The target is an archaeal PadR family transcriptional regulator.

Target sequence: MDAQKRVDVEMARRPDAVSELRRGALELALLAFIAREPSFSGAILDGLAAATNGGMALTEGSLYPALGRLEKNGMLEPEWRKEVEGRRARKYYSLTEAGKERLEQLSAAWVELADGMQELIGGED

Starting minibinder: SLEGMSLEELKAEAIRAARVYTKNGSEEDREDQLREVLEIFAIIEYMTEEQKLETLRFPIRFLRENA

Here is the predicted structure of the unmutated complex.
């Protein structure tokens, strides 16, 4: 196995730095996205990447566990809707009141953390 | 009655309800509706046992009532 192939295999087996940071922000990102409007899982997958210029691009493997946890913990309320066209029904999520409160808490905490980290990383103005 | 069904029975019933709901639709409608149901199976794995059962009963009732 050549050196590049071995490096690629090792990188595939460990989470990268972006993935690690993204995981810490996942709950906030989901609540913030769904707060804009009730959303089904496919819309979240596509729309969150677009809304964050790729920063919060998710896979089904990270999305589904997060949706399950948020629903279990009472942060999301599901609603089944008939689509306007065709013979389809989809599960939409919206925030409960607890979900809205959690979003506010996480948003405030994120801003404080981001400001502090930016000063630490970016140095003095 | 859905209240008497086990988790496996509810999963099977959800698939059946999705097929009935889309029987007059396109092949794409049938495939998409099945995908929606299977997605729920993946999501519920992270719920309590009681929540899994309740979460499955809801779409079954919805699909039956709107078929």
């Amino acid at each position: 196995m050549d050196a590049q192939k071995r490096v690629d295999v090792e990188m595939a087996r460990r989470p990268d730095a972006v993935s690690e940071l993204r995981r810490g922000a996942l709950e906030l990102a989901l609540l913030a996205f769904i707060a804009r409007e009730p959303s089904f899982s496919g819309a979240i997958l596509d729309g969150l990447a677009a809304a964050t210029n790729g920063g919060m691009a998710l896979t089904e493997g990270s999305l589904y566990p997060a949706l399950g946890r948020l629903e279990k913990n009472g942060m999301l309320e599901p609603e089944w809707r008939k689509e306007v066209e065709g013979r389809r029904a989809r599960k939409y999520y919206s925030l409960t009141e607890a979900g809205k409160e959690r979003l506010e808490q996480l948003s405030a905490a994120w801003v404080e953390l981001a400001d502090g980290m930016q000063e630490l990383i970016g140095g003095e103005d | 009655s859905l209240e008497g069904m086990s988790l496996e029975e509810l999963k099977a019933e959800a698939i059946r309800a999705a097929r009935v709901y889309t029987k007059n639709g396109s092949e794409e409608d049938r495939e998409d509706q099945l995908r929606e149901v299977l997605e729920i199976f993946a999501i519920i794995e992270y719920m309590t046992e009681e929540q899994k059962l309740e979460t499955l009963r809801f779409p079954i009732r919805f699909l039956r009532e709107n078929a």

Every structure and every verdict on binding here comes from prediction, not measurement.

## Mutant 1

In the starting design, our first template, I43 on helix 2 rests against target Y64 and L67, and P59 on helix 3 against target W80. What does I43F+P59I do?

Computed binding goes down sharply, and the mutant cannot be placed reliably on the target. Either larger side chain might crowd the interface, but their effects cannot be separated.

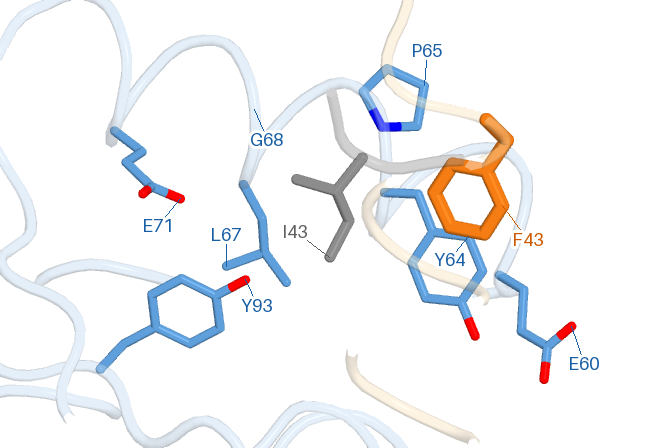
I43F overlaid on the template's pose near target Y64 and L67, with the old side chain gray, the new one orange and target residues blue. Throughout, dashed lines are the polar contacts of just the one model drawn; the text follows the consensus of the predictions, so the two can differ.

## Mutant 2

Suppose only the proline beside target W80 changes. How does P59L fare?

It ranks lower than the template, with no dependable bound arrangement. Although leucine generally suits helices better, proline's compact ring or its effect on the backbone may matter here.

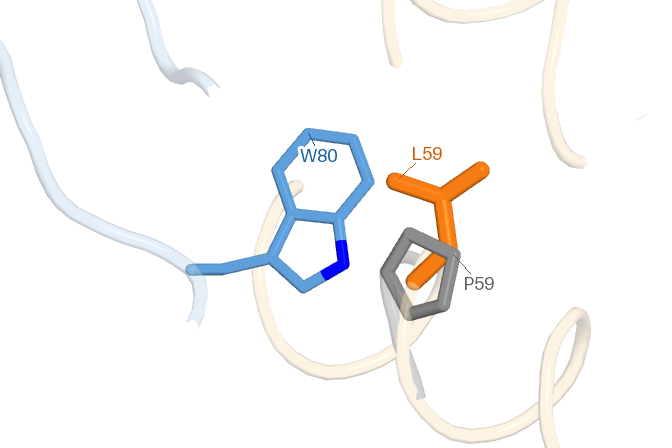
P59L superimposed on the template's pose, beside target W80.

## Mutant 3

Binder Q33, on helix 2, touches target A89 and hydrogen-bonds to its backbone. What follows from Q33F?

The substitution is predicted to be severely damaging. No trustworthy complex emerges, but a rigid aromatic ring plausibly fits poorly against the target strand.

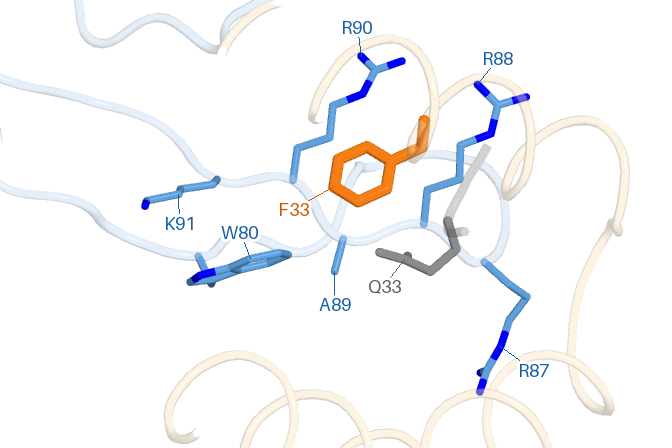
Q33F placed on the template's pose, near target W80 and R87 through K91.

## Mutant 4

F41 lies on binder helix 2 and makes no lasting contact with the target. Does F41I matter?

Yes: computed binding goes up, and this mutant becomes the template. I41 has no stable target contact either, but binder T48 now meets target K72, and the backbone of binder N66 hydrogen-bonds to target R87. The smaller side chain may act indirectly, by changing how the binder's helices settle together.

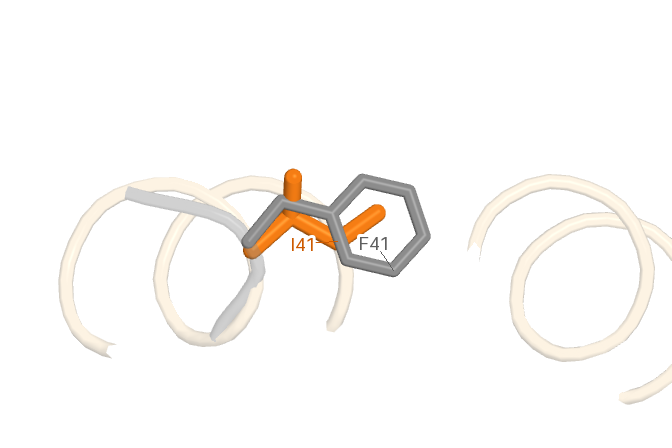
F41I, with no target residue near enough to show.

## Mutant 5

P59 still leans on target W80 in the template carrying I41. What does P59L do in this setting?

Again it is predicted to be damaging. The binder adopts a different pose, with L59 against target V18 and L21. Both results suggest that leucine is poorly accommodated in the original arrangement beside W80.

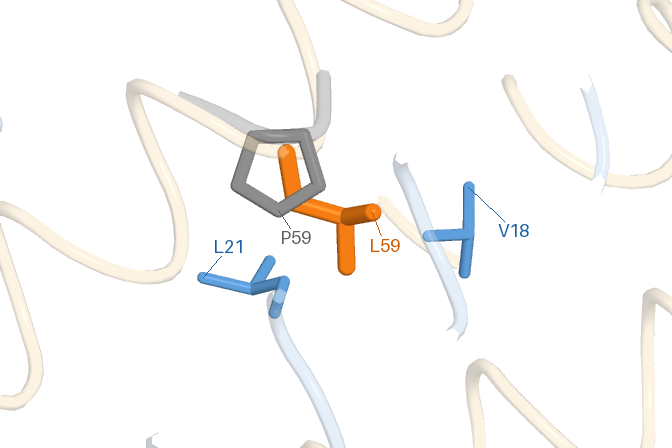
P59L near target V18 and L21, with the old binder overlaid on the new pose.

## Mutant 6

Binder I43 offers a nonpolar surface to target Y64 and L67. How does I43T compare?

The mutant ranks lower. T43 keeps Y64 but loses L67, and binder Y46 loses target Y64 and G68. Binder E39 no longer sits close to the like-charged target E60, but any relief seems insufficient. Threonine is probably too small and polar to fill this patch.

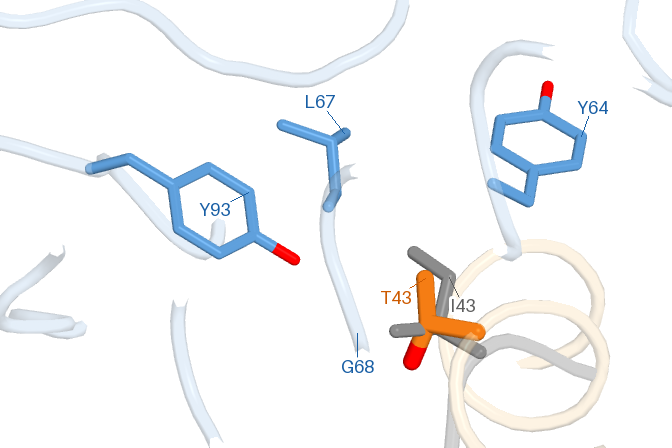
I43T with target Y64, L67, G68 and Y93.

## Mutant 7

Binder Q33 hydrogen-bonds to the backbone of target A89. What happens when Q33M removes its amide?

The substitution is predicted to be tolerated, ranking about level, and the template keeps Q33. Methionine lies against target R88 and A89, perhaps making up for the lost bond. Its flexibility may let it fit where phenylalanine apparently does not.

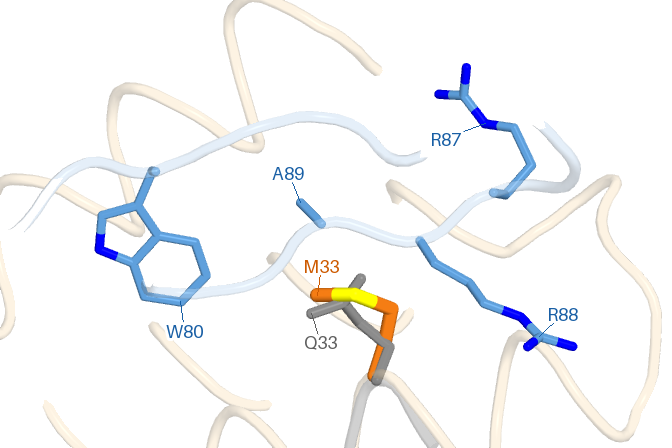
Q33M beside target W80, R87, R88 and A89.

## Mutant 8

M47, in the loop after binder helix 2, contacts target E71, while T55 on helix 3 only grazes target E71 and K91. Where does M47Y+T55S rank?

Far below the template, and its position on the target is uncertain. A bulky tyrosine could crowd the loop, though this pair alone cannot show which substitution is responsible.

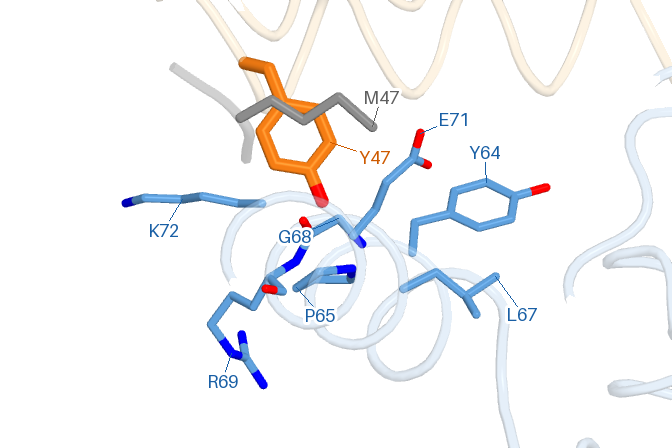
M47Y overlaid on the template's pose, near target G68, E71 and K72.

## Mutant 9

D29 on binder helix 2 nestles against the target's G86–R88 loop, hydrogen-bonding to the R87 backbone and forming a salt bridge with R88. What is the effect of D29E?

Computed binding hardly moves, so D29 stays. Glutamate retains the G86 and R87 contacts, including the hydrogen bond, but loses R88, and binder E28 stops packing against that arginine too. This particular salt bridge therefore seems dispensable, perhaps because other acidic residues lie nearby.

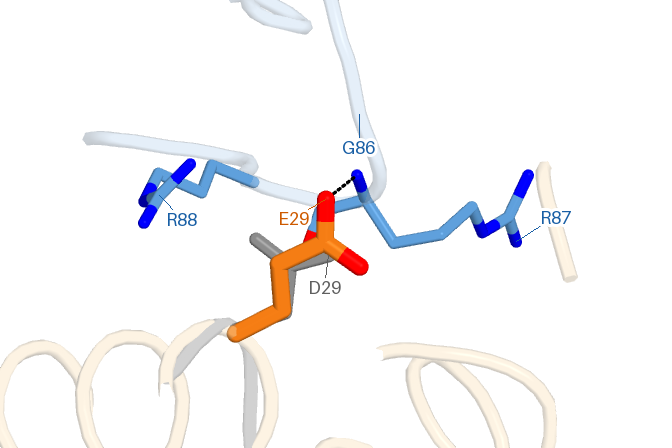
D29E against target G86, R87 and R88.

## Mutant 10

Binder M47 lies against target E71. What if M47N puts a short, polar side chain there?

Computed binding goes down. N47 hydrogen-bonds to the backbone of target G68 but gives up E71. Binder Q51 gains a bond to the E71 backbone, and binder T55 meets target K91. Farther away, binder Y21 rearranges its bond with target R87 and leaves target A89, while binder T22 loses R87. The new contacts apparently cannot replace the lost packing.

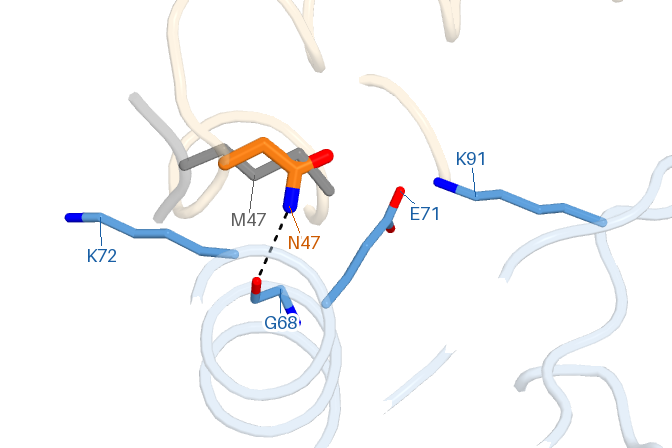
M47N among target G68, E71, K72 and K91.

## Mutant 11

Binder D29 engages the target's G86–R88 loop, whereas binder T55 merely brushes target E71 and K91. How does D29Y+T55Y turn out?

The pair is predicted to be strongly damaging and yields no reliable complex. Removing an acid beside the arginines could be costly, as could fitting a large ring at either site; neither change is tested alone.

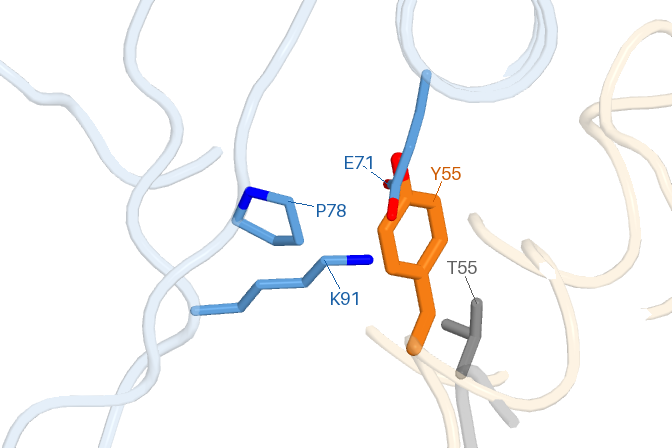
T55Y superimposed on the template's pose, near target E71, P78 and K91.

## Mutant 12

On binder helix 2, D32 forms salt bridges with target R88 and R90, and Q33 bonds to target A89. What comes of D32E+Q33R?

Computed binding falls steeply, leaving the binder's placement unresolved. An arginine may be repelled by this positively charged stretch of the target, although the longer acid at 32 could also contribute.

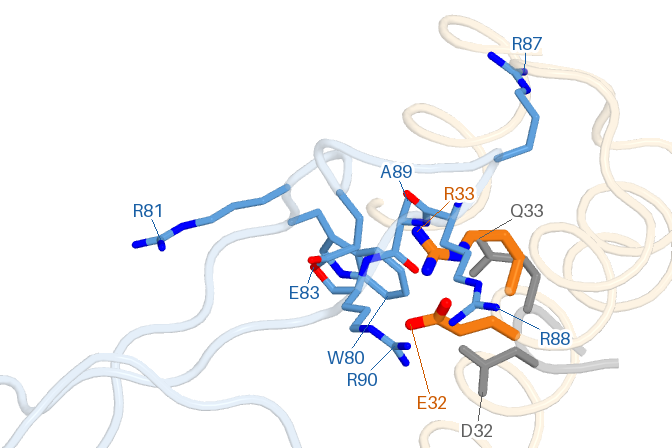
D32E+Q33R placed on the template's pose, near target R87, R88, A89 and R90.

## Mutant 13

I40 on binder helix 2 sits against target W80 and K91. What does I40E, which trades a hydrophobic side chain for an acid, do?

It is predicted to be advantageous and joins F41I in the template. E40 preserves both contacts and adds a salt bridge to K91. Its methylene groups probably supply enough packing while the carboxylate complements the lysine.

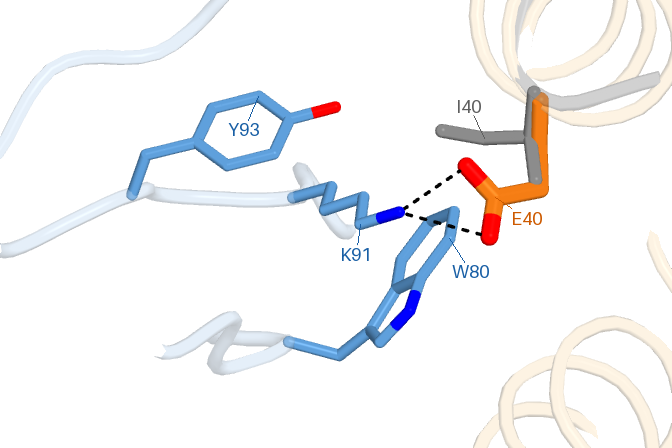
I40E with target W80, K91 and Y93.

## Mutant 14

Binder M47 touches target E71, whose neighbor is K72. How does M47E fare?

This mutant ranks much lower, and no convincing pose is found. Repulsion from E71 is a likely cause, added to the loss of methionine's nonpolar packing suggested by M47N.

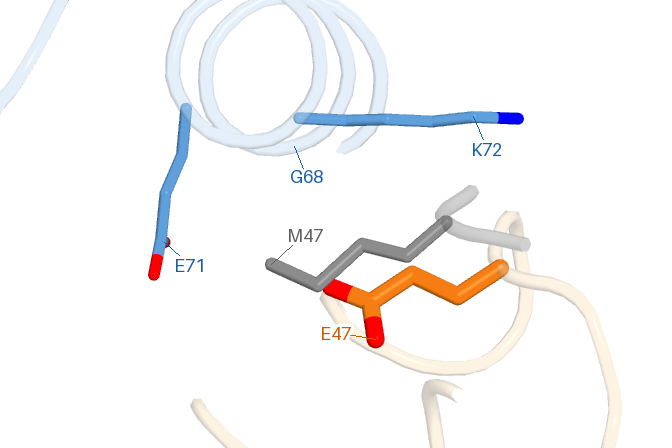
M47E near target G68, E71 and K72.

## Mutant 15

F62 on binder helix 3 covers target W80, R81, K82 and A89. Does the hydroxyl added by F62Y change anything?

It does: computed binding goes down. Y62 hydrogen-bonds to the K82 backbone and keeps W80 and A89, but no longer packs against R81 or K82. Binder N66 also loses K82. Accommodating the hydroxyl may shift the ring, costing more than the bond returns.

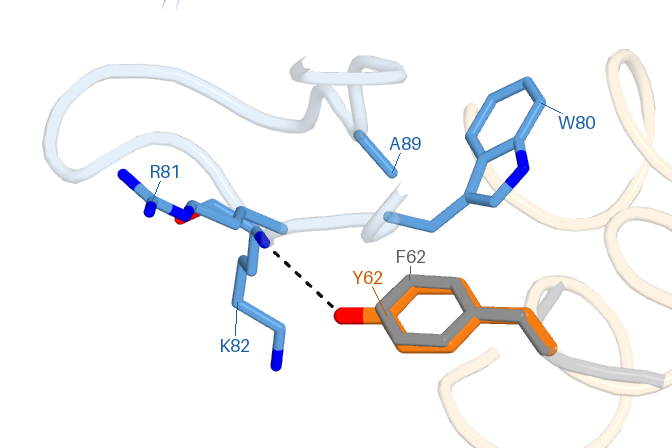
F62Y against target W80, R81, K82 and A89.

## Mutant 16

Binder T55 makes only glancing contact with target E71 and K91. What does T55S do by itself?

The mutant ranks higher and becomes the template. S55 just skims E71, so the contacts do not explain the gain. The result points toward M47Y as the problem in mutant 8, although the template has changed since then.

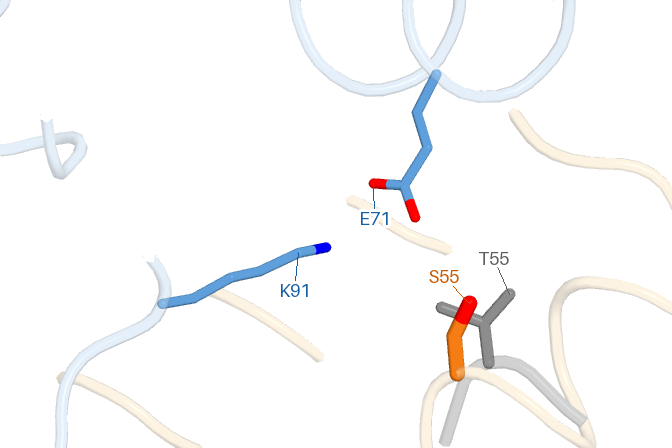
T55S near target E71 and K91.

## Mutant 17

Binder Q33 bonds to the backbone of target A89, and F58 on binder helix 3 rests on target W80. What is the outcome of Q33M+F58N?

Computed binding goes up, and both substitutions are kept. M33 lies against target R88 and A89, N58 scarcely reaches W80, and binder Y21 loses A89. These contacts offer no clear explanation. Q33M alone is neutral on an earlier template, so the gain could come from F58N or from the combination.

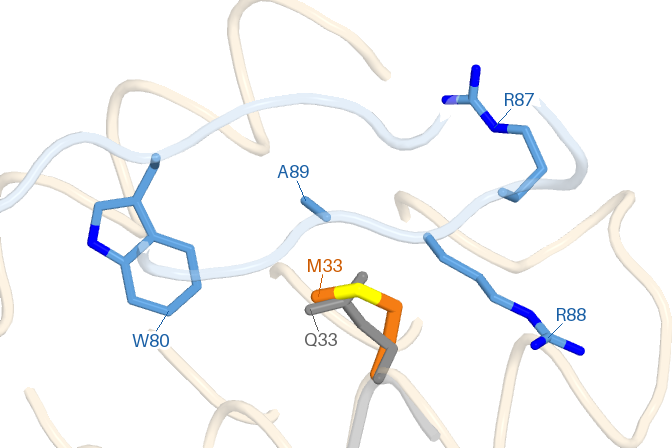
Q33M with target W80, R87, R88 and A89.

## What the predictions favor

The best design carries Q33M+I40E+F41I+T55S+F58N and ranks far above the start in computed binding, with a confidently modelled interface.

Final sequence: SLEGMSLEELKAEAIRAARVYTKNGSEEDREDMLREVLEEIAIIEYMTEEQKLESLRNPIRFLRENA

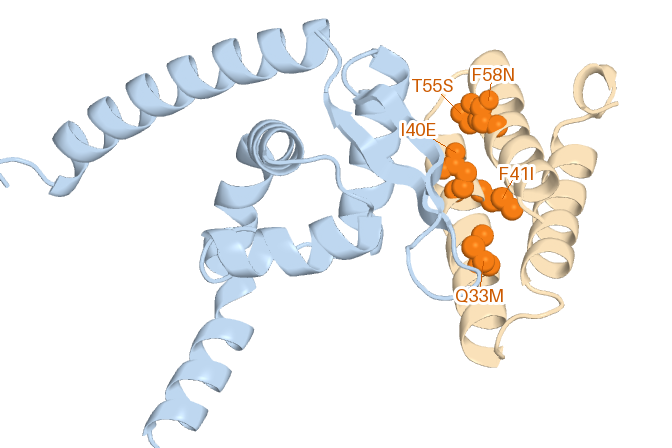
The final complex, with the target pale blue, the binder pale orange and side chains that differ from the start as orange spheres.

The predictions favor an acidic face on binder helix 2 opposite the target's basic loop and strand. Binder E28 and D29 pair with target R88, D32 and E36 with target R90, and E40 with target K91. Position 29 accepts either acid, and position 33 accepts flexible glutamine or methionine.

They also favor nonpolar packing on both target surfaces. Along the target's Y64–K72 helix, binder I43, Y46 and M47 provide it. Around target W80, compact P59 and aromatic F62 do, while the ring at 58 appears expendable. Isoleucine at binder position 41 and serine at 55 are preferred despite little or no direct contact.

In the binder, the predictions argue against threonine at 43, asparagine or glutamate at 47, leucine at 59, phenylalanine at 33 and tyrosine at 62. Aromatic rings at 29, 43, 47 and 55 and arginine at 33 are suspect, though seen only in pairs. At 47 and 62, keeping the existing packing is favored over trading it for a hydrogen bond.